The target is a bacterial cyclophilin-like domain-containing protein.

Target sequence: MRAFKFILLLMIGANLMAGEKIALSVKNSSGMQSEFSVSLTDNSPASELVKQLKNSPLTLKMSDFSNFEKVGNLPFSLPRNDEPISTDAGDVILYQGSRFVIYYDQNSWNFTRLGVIDELKNGQISKAEFIKFLGNGDIEATLRVKE

Starting nanobody, numbered sequentially along the chain: QVQLQESGGGLVQAGGSLRLSCAASGGTLSDYNVAWFRQAPGKAREFAAGISWDGSSTYYEDSVKGRFTISRDNAKNTMYLQMNSLKPEDTAVYYCAAVRSDSGLLPSEPGVDRYWGKGTQVTVSS

Predicted complex (target, then binder):
């Protein structure tokens, strides 16, 4: 009796790297505060950001530009790893080594990706809810390592 | 405040050409670095082409290089996008955008105050 069993072989990747995460606390212009998780890109600028945050948390005042981006300045420079990127809500971007950008709508340029806001990626918050929370005003962002 | 108005969109067959115009009013376009963006249905808005205030530098997204040409005519206060060899995937709303030249930045770069046109539809049929 010849039985051909079709064995499904699952090829499990041997060394899947879990991305590092940081906490992002945002206080909007109305004084409302929310905390987000950011999954970092596996690159040198994100690794250097984590090293800086291990020394102390970082609070940035971030201004709105064009109703799609909040922009603040880091007090230090990070390495650049520029590539063509199209952004949308939840993309966390480094520009020219020291400009920290949270996107909440679409843009495209040569950017360094730092990470993505998990709550948007996993659907806990919609793009519309994120836009409504951020508003068009200035925000205050606090970055911390996750314990 | 400068105001931008696009024109020249329409329906065209694949392989055809269109020329878009972006006319400025309320300001002098030679004071601005300018760009064309496009947004296809259900897709992210993307940079297509940019040109410096004096026309000395031009920039193109890879999918349009060799087919699209950005130019400006400062005497007419107008920027142009010549689009040749059009493909169905070029179907989008096309927007012009301007940033003051003293910023040293293009409209795609973060942290600039941008002036946007209202857009013009380009539809490329097969």
């Amino acid at each position: 009796m010849r039985a051909f069993k079709f064995i499904l072989l699952l090829m499990i990747g041997a060394n899947l790297m879990a991305g590092e995460k940081i906490a992002l606390s945002v206080k909007n212009s109305s004084g409302m505060q929310s905390e987000f998780s950011v999954s970092l890109t596996d690159n040198s600028p994100a690794s250097e950001l984590v090293k800086q945050l291990k020394n102390s948390p970082l609070t940035l005042k971030m201004s709105d530009f064009s109703n799609f981006e909040k922009v603040g300045n880091l007090p230090f420079s990070l390495p650049r790893n520029d590539e063509p990127i199209s952004t949308d809500a939840g993309d966390v971007i480094l520009y020219q080594g020291s400009r920290f950008v949270i996107y909440y709508d679409q843009n495209s340029w040569n950017f360094t990706r730092l990470g993505v806001i998990d709550e948007l990626k996993n659907g806990q918050i919609s793009k519309a809810e994120f836009i409504k929370f951020l508003g068009n005003g200035d925000i205050e962002a606090t970055l911390r390592v996750k314990e | 405040q400068v105001q931008l108005q696009e024109s020249g969109g329409g329906l065209v067959q694949a392989g055809g050409s269109l020329r878009l115009s972006c006319a400025a009013s309320g300001g002098t376009l030679s004071d601005y670095n300018v760009a064309w963006f496009r947004q296809a249905p259900g897709k992210a808005r993307e940079f297509a082409a940019g040109i410096s205030w004096d026309g000395s530098s031009t920039y193109y997204e890879d999918s349009v290089k060799g087919r699209f040409t950005i130019s400006r005519d400062n005497a007419k206060n107008t920027m142009y996008l010549q689009m040749n060899s059009l493909k169905p995937e070029d179907t989008a709303v096309y927007y012009c955008a301007a940033v003051r030249s003293d910023s040293g930045l293009l409209p795609s770069e973060p942290g600039v105050d941008r002036y946007w046109g209202k857009g013009t539809q380009v539809t490329v049929s097969s």

All structures and binding effects described here are computed predictions, not measurements.

Step 1 makes the mutation Ser108→Arg in the binder's CDR3 loop, where the serine forms a backbone hydrogen bond with target Asn107 and rests against target Trp109. True or false: the variant binds less well than the starting design, our initial template.

Prediction: True, it binds far less well. No reliable bound arrangement emerges, so the template stays. A long, charged arginine may be a poor match for a site suited to serine's size and shape.

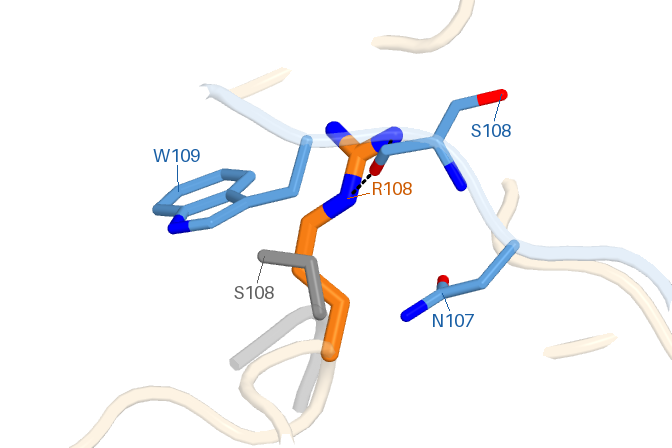
Binder Ser108→Arg, with the old side chain in gray, the new one in orange, and target Asn107, Ser108 and Trp109 in blue. Only one of the repeated predictions is pictured each time, with dashes for its possible hydrogen bonds; the discussion ignores those that don't recur across predictions.

Step 2 moves to binder Glu109, which hydrogen-bonds to target Tyr95 and lies against both that ring and target Trp109. Could Glu109→Pro boost affinity?

Prediction: No, it likely reduces binding sharply. The variant cannot be placed on the target with confidence. Proline lacks glutamate's reach and hydrogen-bonding group and also restricts the backbone, any of which could matter.

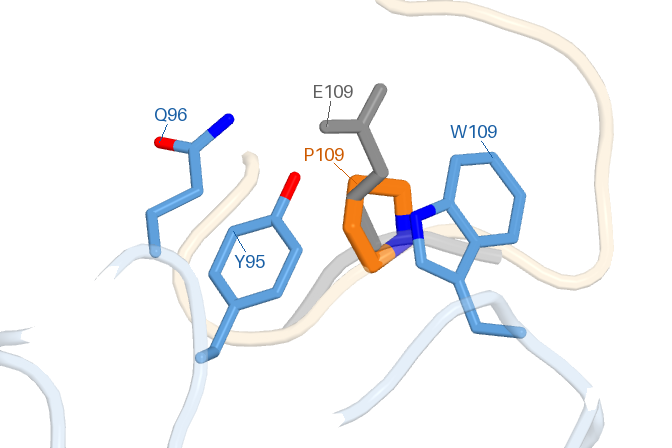
Binder Glu109→Pro beside target Tyr95, Gln96 and Trp109.

Step 3 tries Leu106→Asp at a CDR3 residue that leans on target Trp109. Which better describes the variant: a stronger binder than the template, or a weaker one?

Prediction: A much weaker one. The modelled complex is too uncertain to show new contacts. An aromatic face probably makes a better partner for hydrophobic leucine than for a short carboxylate that prefers water.

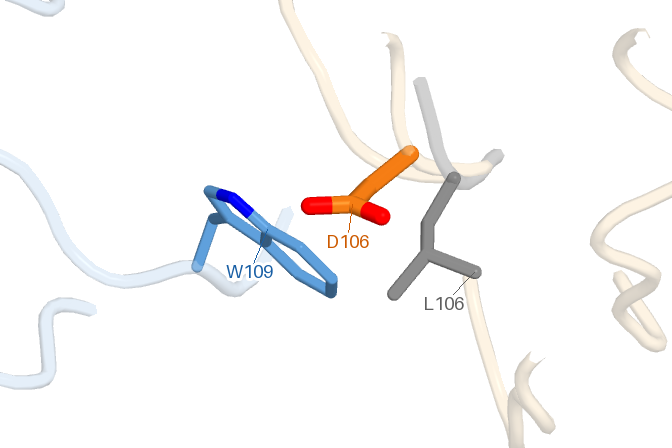
Binder Leu106→Asp next to target Trp109.

Step 4 returns to the binder serine that contacts target Asn107 and Trp109. Does Ser108→Trp undermine what the template already does well?

Prediction: Yes, it undermines binding severely. No convincing bound structure is found. Two tryptophans can stack in principle, but this site seems tailored to serine and may lack room for a large ring.

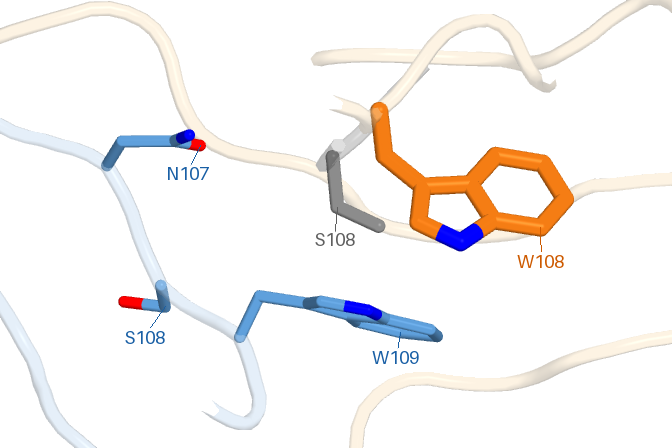
Binder Ser108→Trp with target Asn107, Ser108 and Trp109.

Step 5 concerns CDR3 Gly111, whose backbone hydrogen-bonds to target Glu69. Is Gly111→Thr worth making?

Prediction: Probably not; binding is expected to fall steeply. The variant has no dependable placement. Glycine permits close approaches and unusual backbone angles, and adding a side chain may interfere with either.

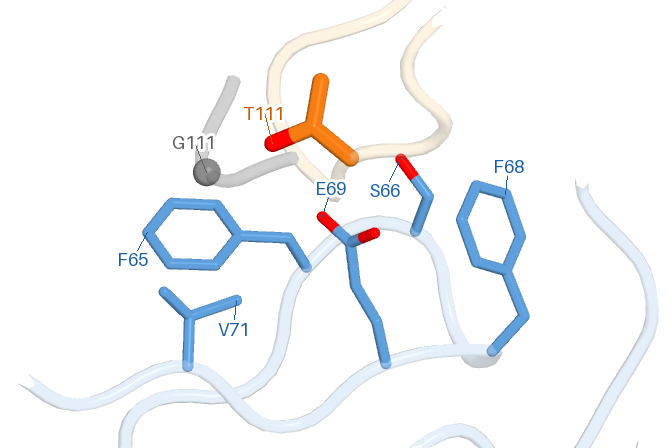
Binder Gly111→Thr, laid onto the template's pose, near target Phe65, Ser66, Phe68, Glu69 and Val71.

Step 6 revisits the binder leucine lying against target Trp109. Is Leu106→Ile harmful or helpful to the complex?

Prediction: Neither; it is roughly neutral. Isoleucine keeps the contact with target Trp109. Set beside the aspartate result, this suggests that hydrophobic character matters more here than exact branching. With nothing gained, the template keeps leucine.

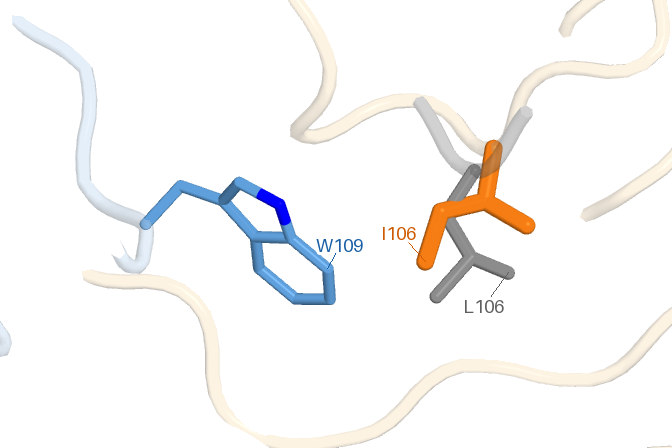
Binder Leu106→Ile next to target Trp109.

Step 7 makes Arg114→Lys in CDR3. The arginine hydrogen-bonds to target Ser66, presses against target Ser66 and Phe68, and forms a salt bridge with target Glu69. True or false: with lysine, the binder no longer binds as well as the template.

Prediction: False; it binds better. Lysine retains the salt bridge and the Phe68 contact, and now bonds to Ser66 through its backbone. Elsewhere, binder Arg45 gains a salt bridge with target Asp105, and binder Asp113 gains hydrogen bonds to the backbone and side chain of target Ser66. The slimmer cation may let the binder settle more favorably. This variant becomes the template.

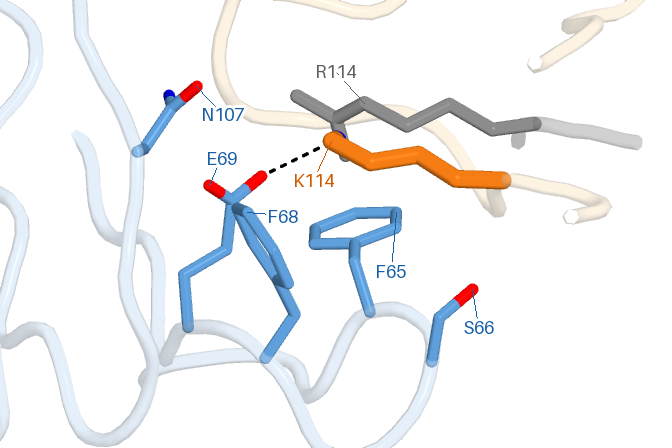
Binder Arg114→Lys among target Phe65, Ser66, Phe68, Glu69 and Asn107.

Step 8 removes the side chain of binder Ser108, the residue that touches target Trp109 and bonds through its backbone to target Asn107. Could Ser108→Gly strengthen binding?

Prediction: No, it likely weakens binding greatly. The backbone bond survives, but the Trp109 contact disappears. Although binder Lys114 gains a hydrogen bond to target Asn107, framework Ala44 loses its contact with target Gln106, and framework Arg45 loses its bond to that residue's backbone and its salt bridge with target Asp105. Serine may help hold a loop shape that seats the whole binder, and it stays.

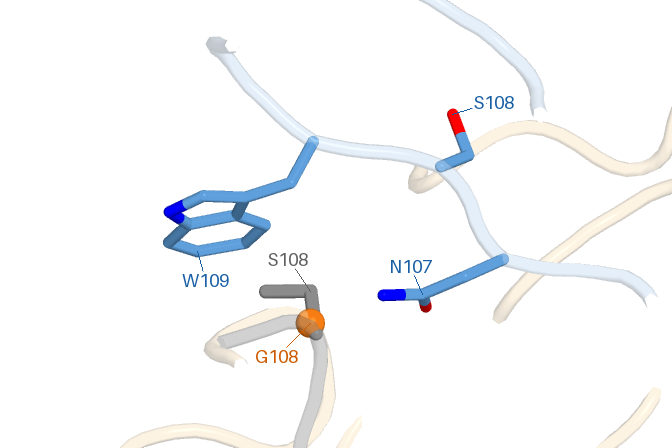
Binder Ser108→Gly with target Asn107, Ser108 and Trp109.

Step 9 applies Val112→Ala to a CDR3 residue that only grazes target Phe65, Ser66 and Glu69. Is this variant a stronger binder than the template, or a weaker one?

Prediction: A stronger one. Alanine makes just faint contact with target Phe65 and Glu69, so the contacts do not explain the gain. Perhaps a smaller, unbranched residue eases the loop's fit. The template now carries both Ala112 and Lys114.

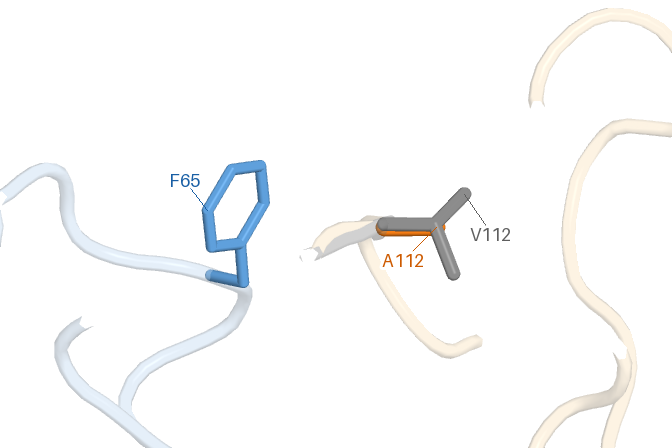
Binder Val112→Ala near target Phe65.

Step 10 puts an aromatic ring on binder Gly111, the backbone partner of target Glu69. Does Gly111→Tyr undermine the template's hold on the target?

Prediction: Yes, and badly. As with threonine, no trustworthy complex emerges. Two quite different side chains fare alike, which supports the inference that this position needs glycine's small size or backbone freedom.

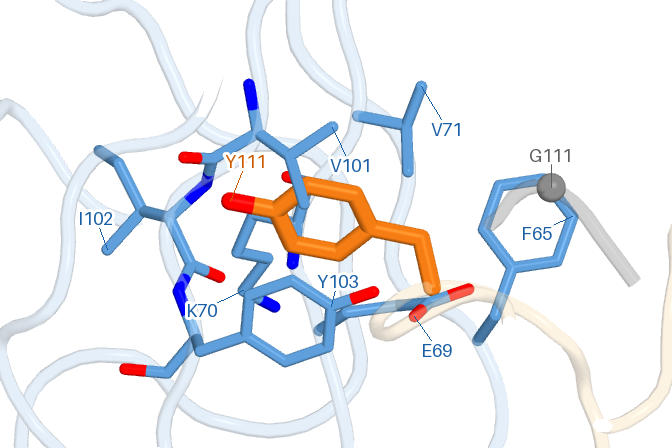
Binder Gly111→Tyr, laid onto the template's pose, amid target residues including Phe65, Glu69, Val71, Val101 and Tyr103.

Step 11 turns to CDR3 Asp113, which sits against target Phe65 and hydrogen-bonds to both the backbone and side chain of target Ser66. Is Asp113→Glu worth it?

Prediction: Probably not; a large drop in binding is expected. How this variant would sit on the target is unresolved. Its charge is unchanged, so the extra carbon may carry the carboxylate past the spot where those bonds can form.

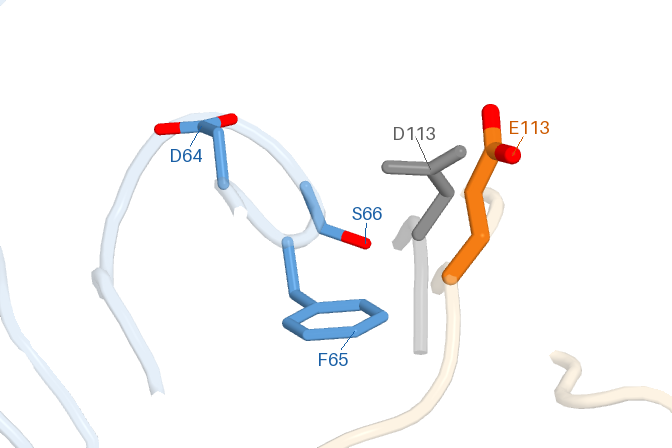
Binder Asp113→Glu beside target Asp64, Phe65 and Ser66.

Step 12 makes Ser108→Pro at the binder position that meets target Asn107 and Trp109. Is the mutation harmful or helpful?

Prediction: Very harmful. Proline keeps both the backbone hydrogen bond and the packing, so the contacts leave the loss unexplained. Its ring may impose a less favorable loop geometry, or serine's hydroxyl may have a role within the binder.

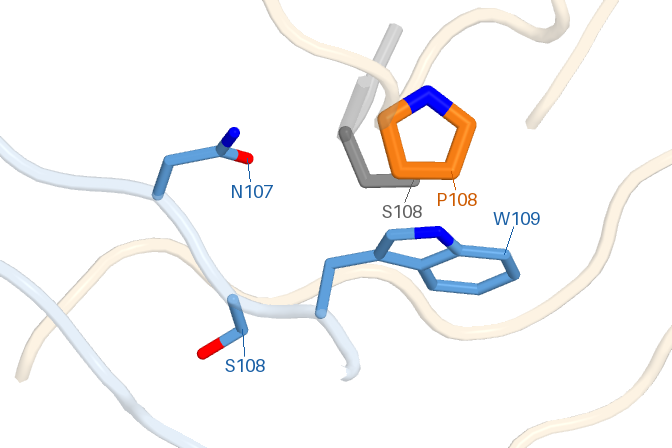
Binder Ser108→Pro with target Asn107, Ser108 and Trp109.

Step 13 changes CDR3 Leu105, which merely brushes target Arg99. True or false: with Leu105→Met, the binder falls short of the template.

Prediction: True, it binds much less well. Methionine touches Arg99 just as lightly, but binder Asp113 loses its hydrogen bond to the backbone of target Ser66. Leucine may therefore support the loop's shape, with effects beyond its own contact.

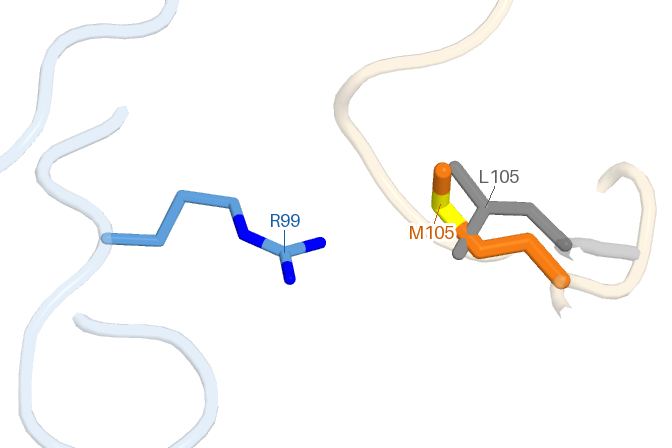
Binder Leu105→Met near target Arg99.

Step 14 repeats Ser108→Gly, now on the template containing Ala112, where the binder serine still contacts target Asn107 and Trp109. Could glycine boost affinity in this setting?

Prediction: No, binding likely falls a long way again. Glycine keeps the Asn107 bond and loses the Trp109 contact. Binder Phe37 and Phe47 gain packing against target Ser108, and binder Lys114 bonds to target Asn107. However, binder Ala44 and Glu46 lose their packing against target Gln106 and Ser108, respectively, and the salt bridge from binder Arg45 to target Asp105 breaks. The new contacts apparently fail to compensate.

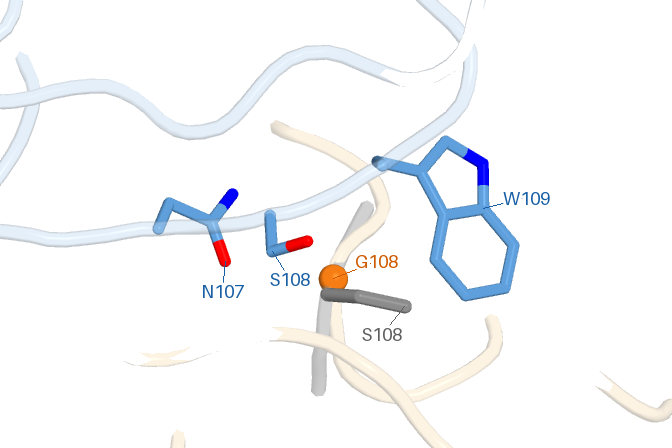
Binder Ser108→Gly alongside target Asn107, Ser108 and Trp109.

Step 15 makes Lys114→Arg while retaining Ala112. The binder lysine has a backbone hydrogen bond to target Ser66, a contact with target Phe68 and a salt bridge with target Glu69. Which describes the arginine variant: stronger than the template, or weaker?

Prediction: Far weaker. Arginine engages the same three partners, but other interactions vanish: binder Arg45 with target Asp105, binder Glu46 with target Ser108, and binder Asp113 with the backbone of target Ser66. This largely mirrors step 7, suggesting that lysine's advantage lies in the contacts it allows elsewhere.

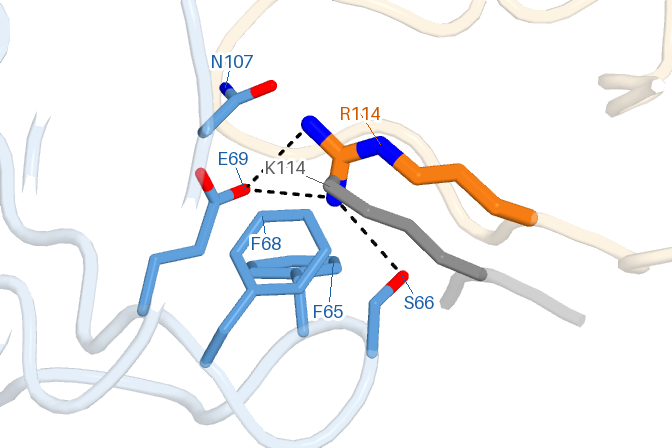
Binder Lys114→Arg among target Phe65, Ser66, Phe68, Glu69 and Asn107.

Step 16 places a hydrophobic side chain at binder Asp113, which touches target Phe65 and hydrogen-bonds to target Ser66. Does Asp113→Leu undermine what the template does well?

Prediction: Yes, it undermines binding heavily. No credible bound arrangement results. Leucine might suit a phenylalanine neighbor, but its side chain cannot hydrogen-bond. Together with the glutamate result, this points to a need for both aspartate's polarity and its length.

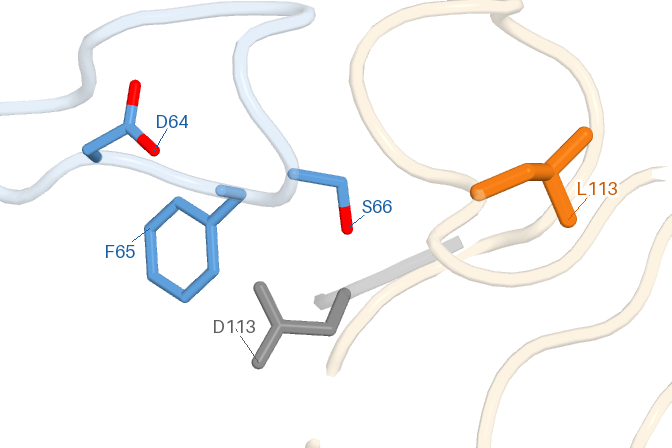
Binder Asp113→Leu, laid onto the template's pose, beside target Asp64, Phe65 and Ser66.

The best design overall is the template from step 9. It carries Val112→Ala and Arg114→Lys, has a confidently modelled interface, and is predicted to bind far better than the start.

Final sequence: QVQLQESGGGLVQAGGSLRLSCAASGGTLSDYNVAWFRQAPGKAREFAAGISWDGSSTYYEDSVKGRFTISRDNAKNTMYLQMNSLKPEDTAVYYCAAVRSDSGLLPSEPGADKYWGKGTQVTVSS

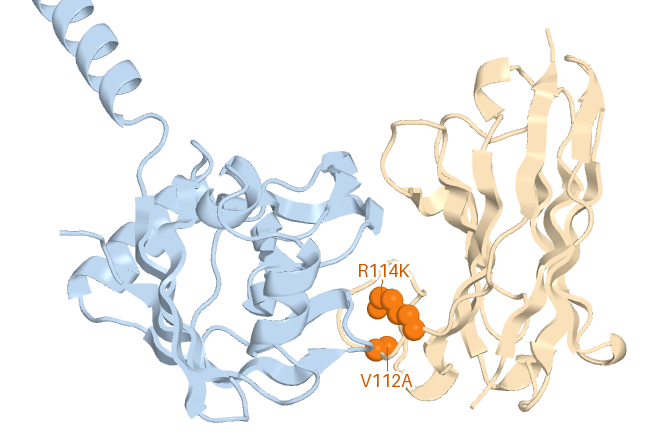
The whole final complex, with the target in pale blue, the binder in pale orange, and the side chains of binder Ala112 and Lys114 as orange spheres.

The predictions favor a binder whose CDR3 fits closely against the aromatic residues of the target's strands. Around target Trp109, that means hydrophobic leucine or isoleucine at binder position 106, serine at 108, and glutamate at 109, which also hydrogen-bonds to target Tyr95. Binder Pro110, never varied, lies against target Tyr95, Val101 and Phe111. Further along the loop, the predictions favor glycine at 111 for its backbone bond to target Glu69, a small alanine at 112, aspartate at 113 for target Ser66, and lysine at 114 for target Phe68 and Glu69.

The binder's framework supplies the rest of the modelled interface, although no step mutates it. Its Gln39, Ala44 and Arg45 gather around target Gln106, with Arg45 also pairing with target Asp105. Binder Glu46 meets target Ser86 and Ser108, binder Phe47 meets target Ser108 and Trp109, and binder Trp116 rests on target Phe68.

In the binder, the predictions argue against aspartate at 106, bulky residues, glycine or proline at 108, proline at 109, a side chain at 111, and a longer or nonpolar residue at 113. Even conservative choices, such as methionine at 105 or arginine at 114, are predicted to be costly. What they favor is modest trimming at 112 and 114 that preserves the loop's charges and its packing against the target.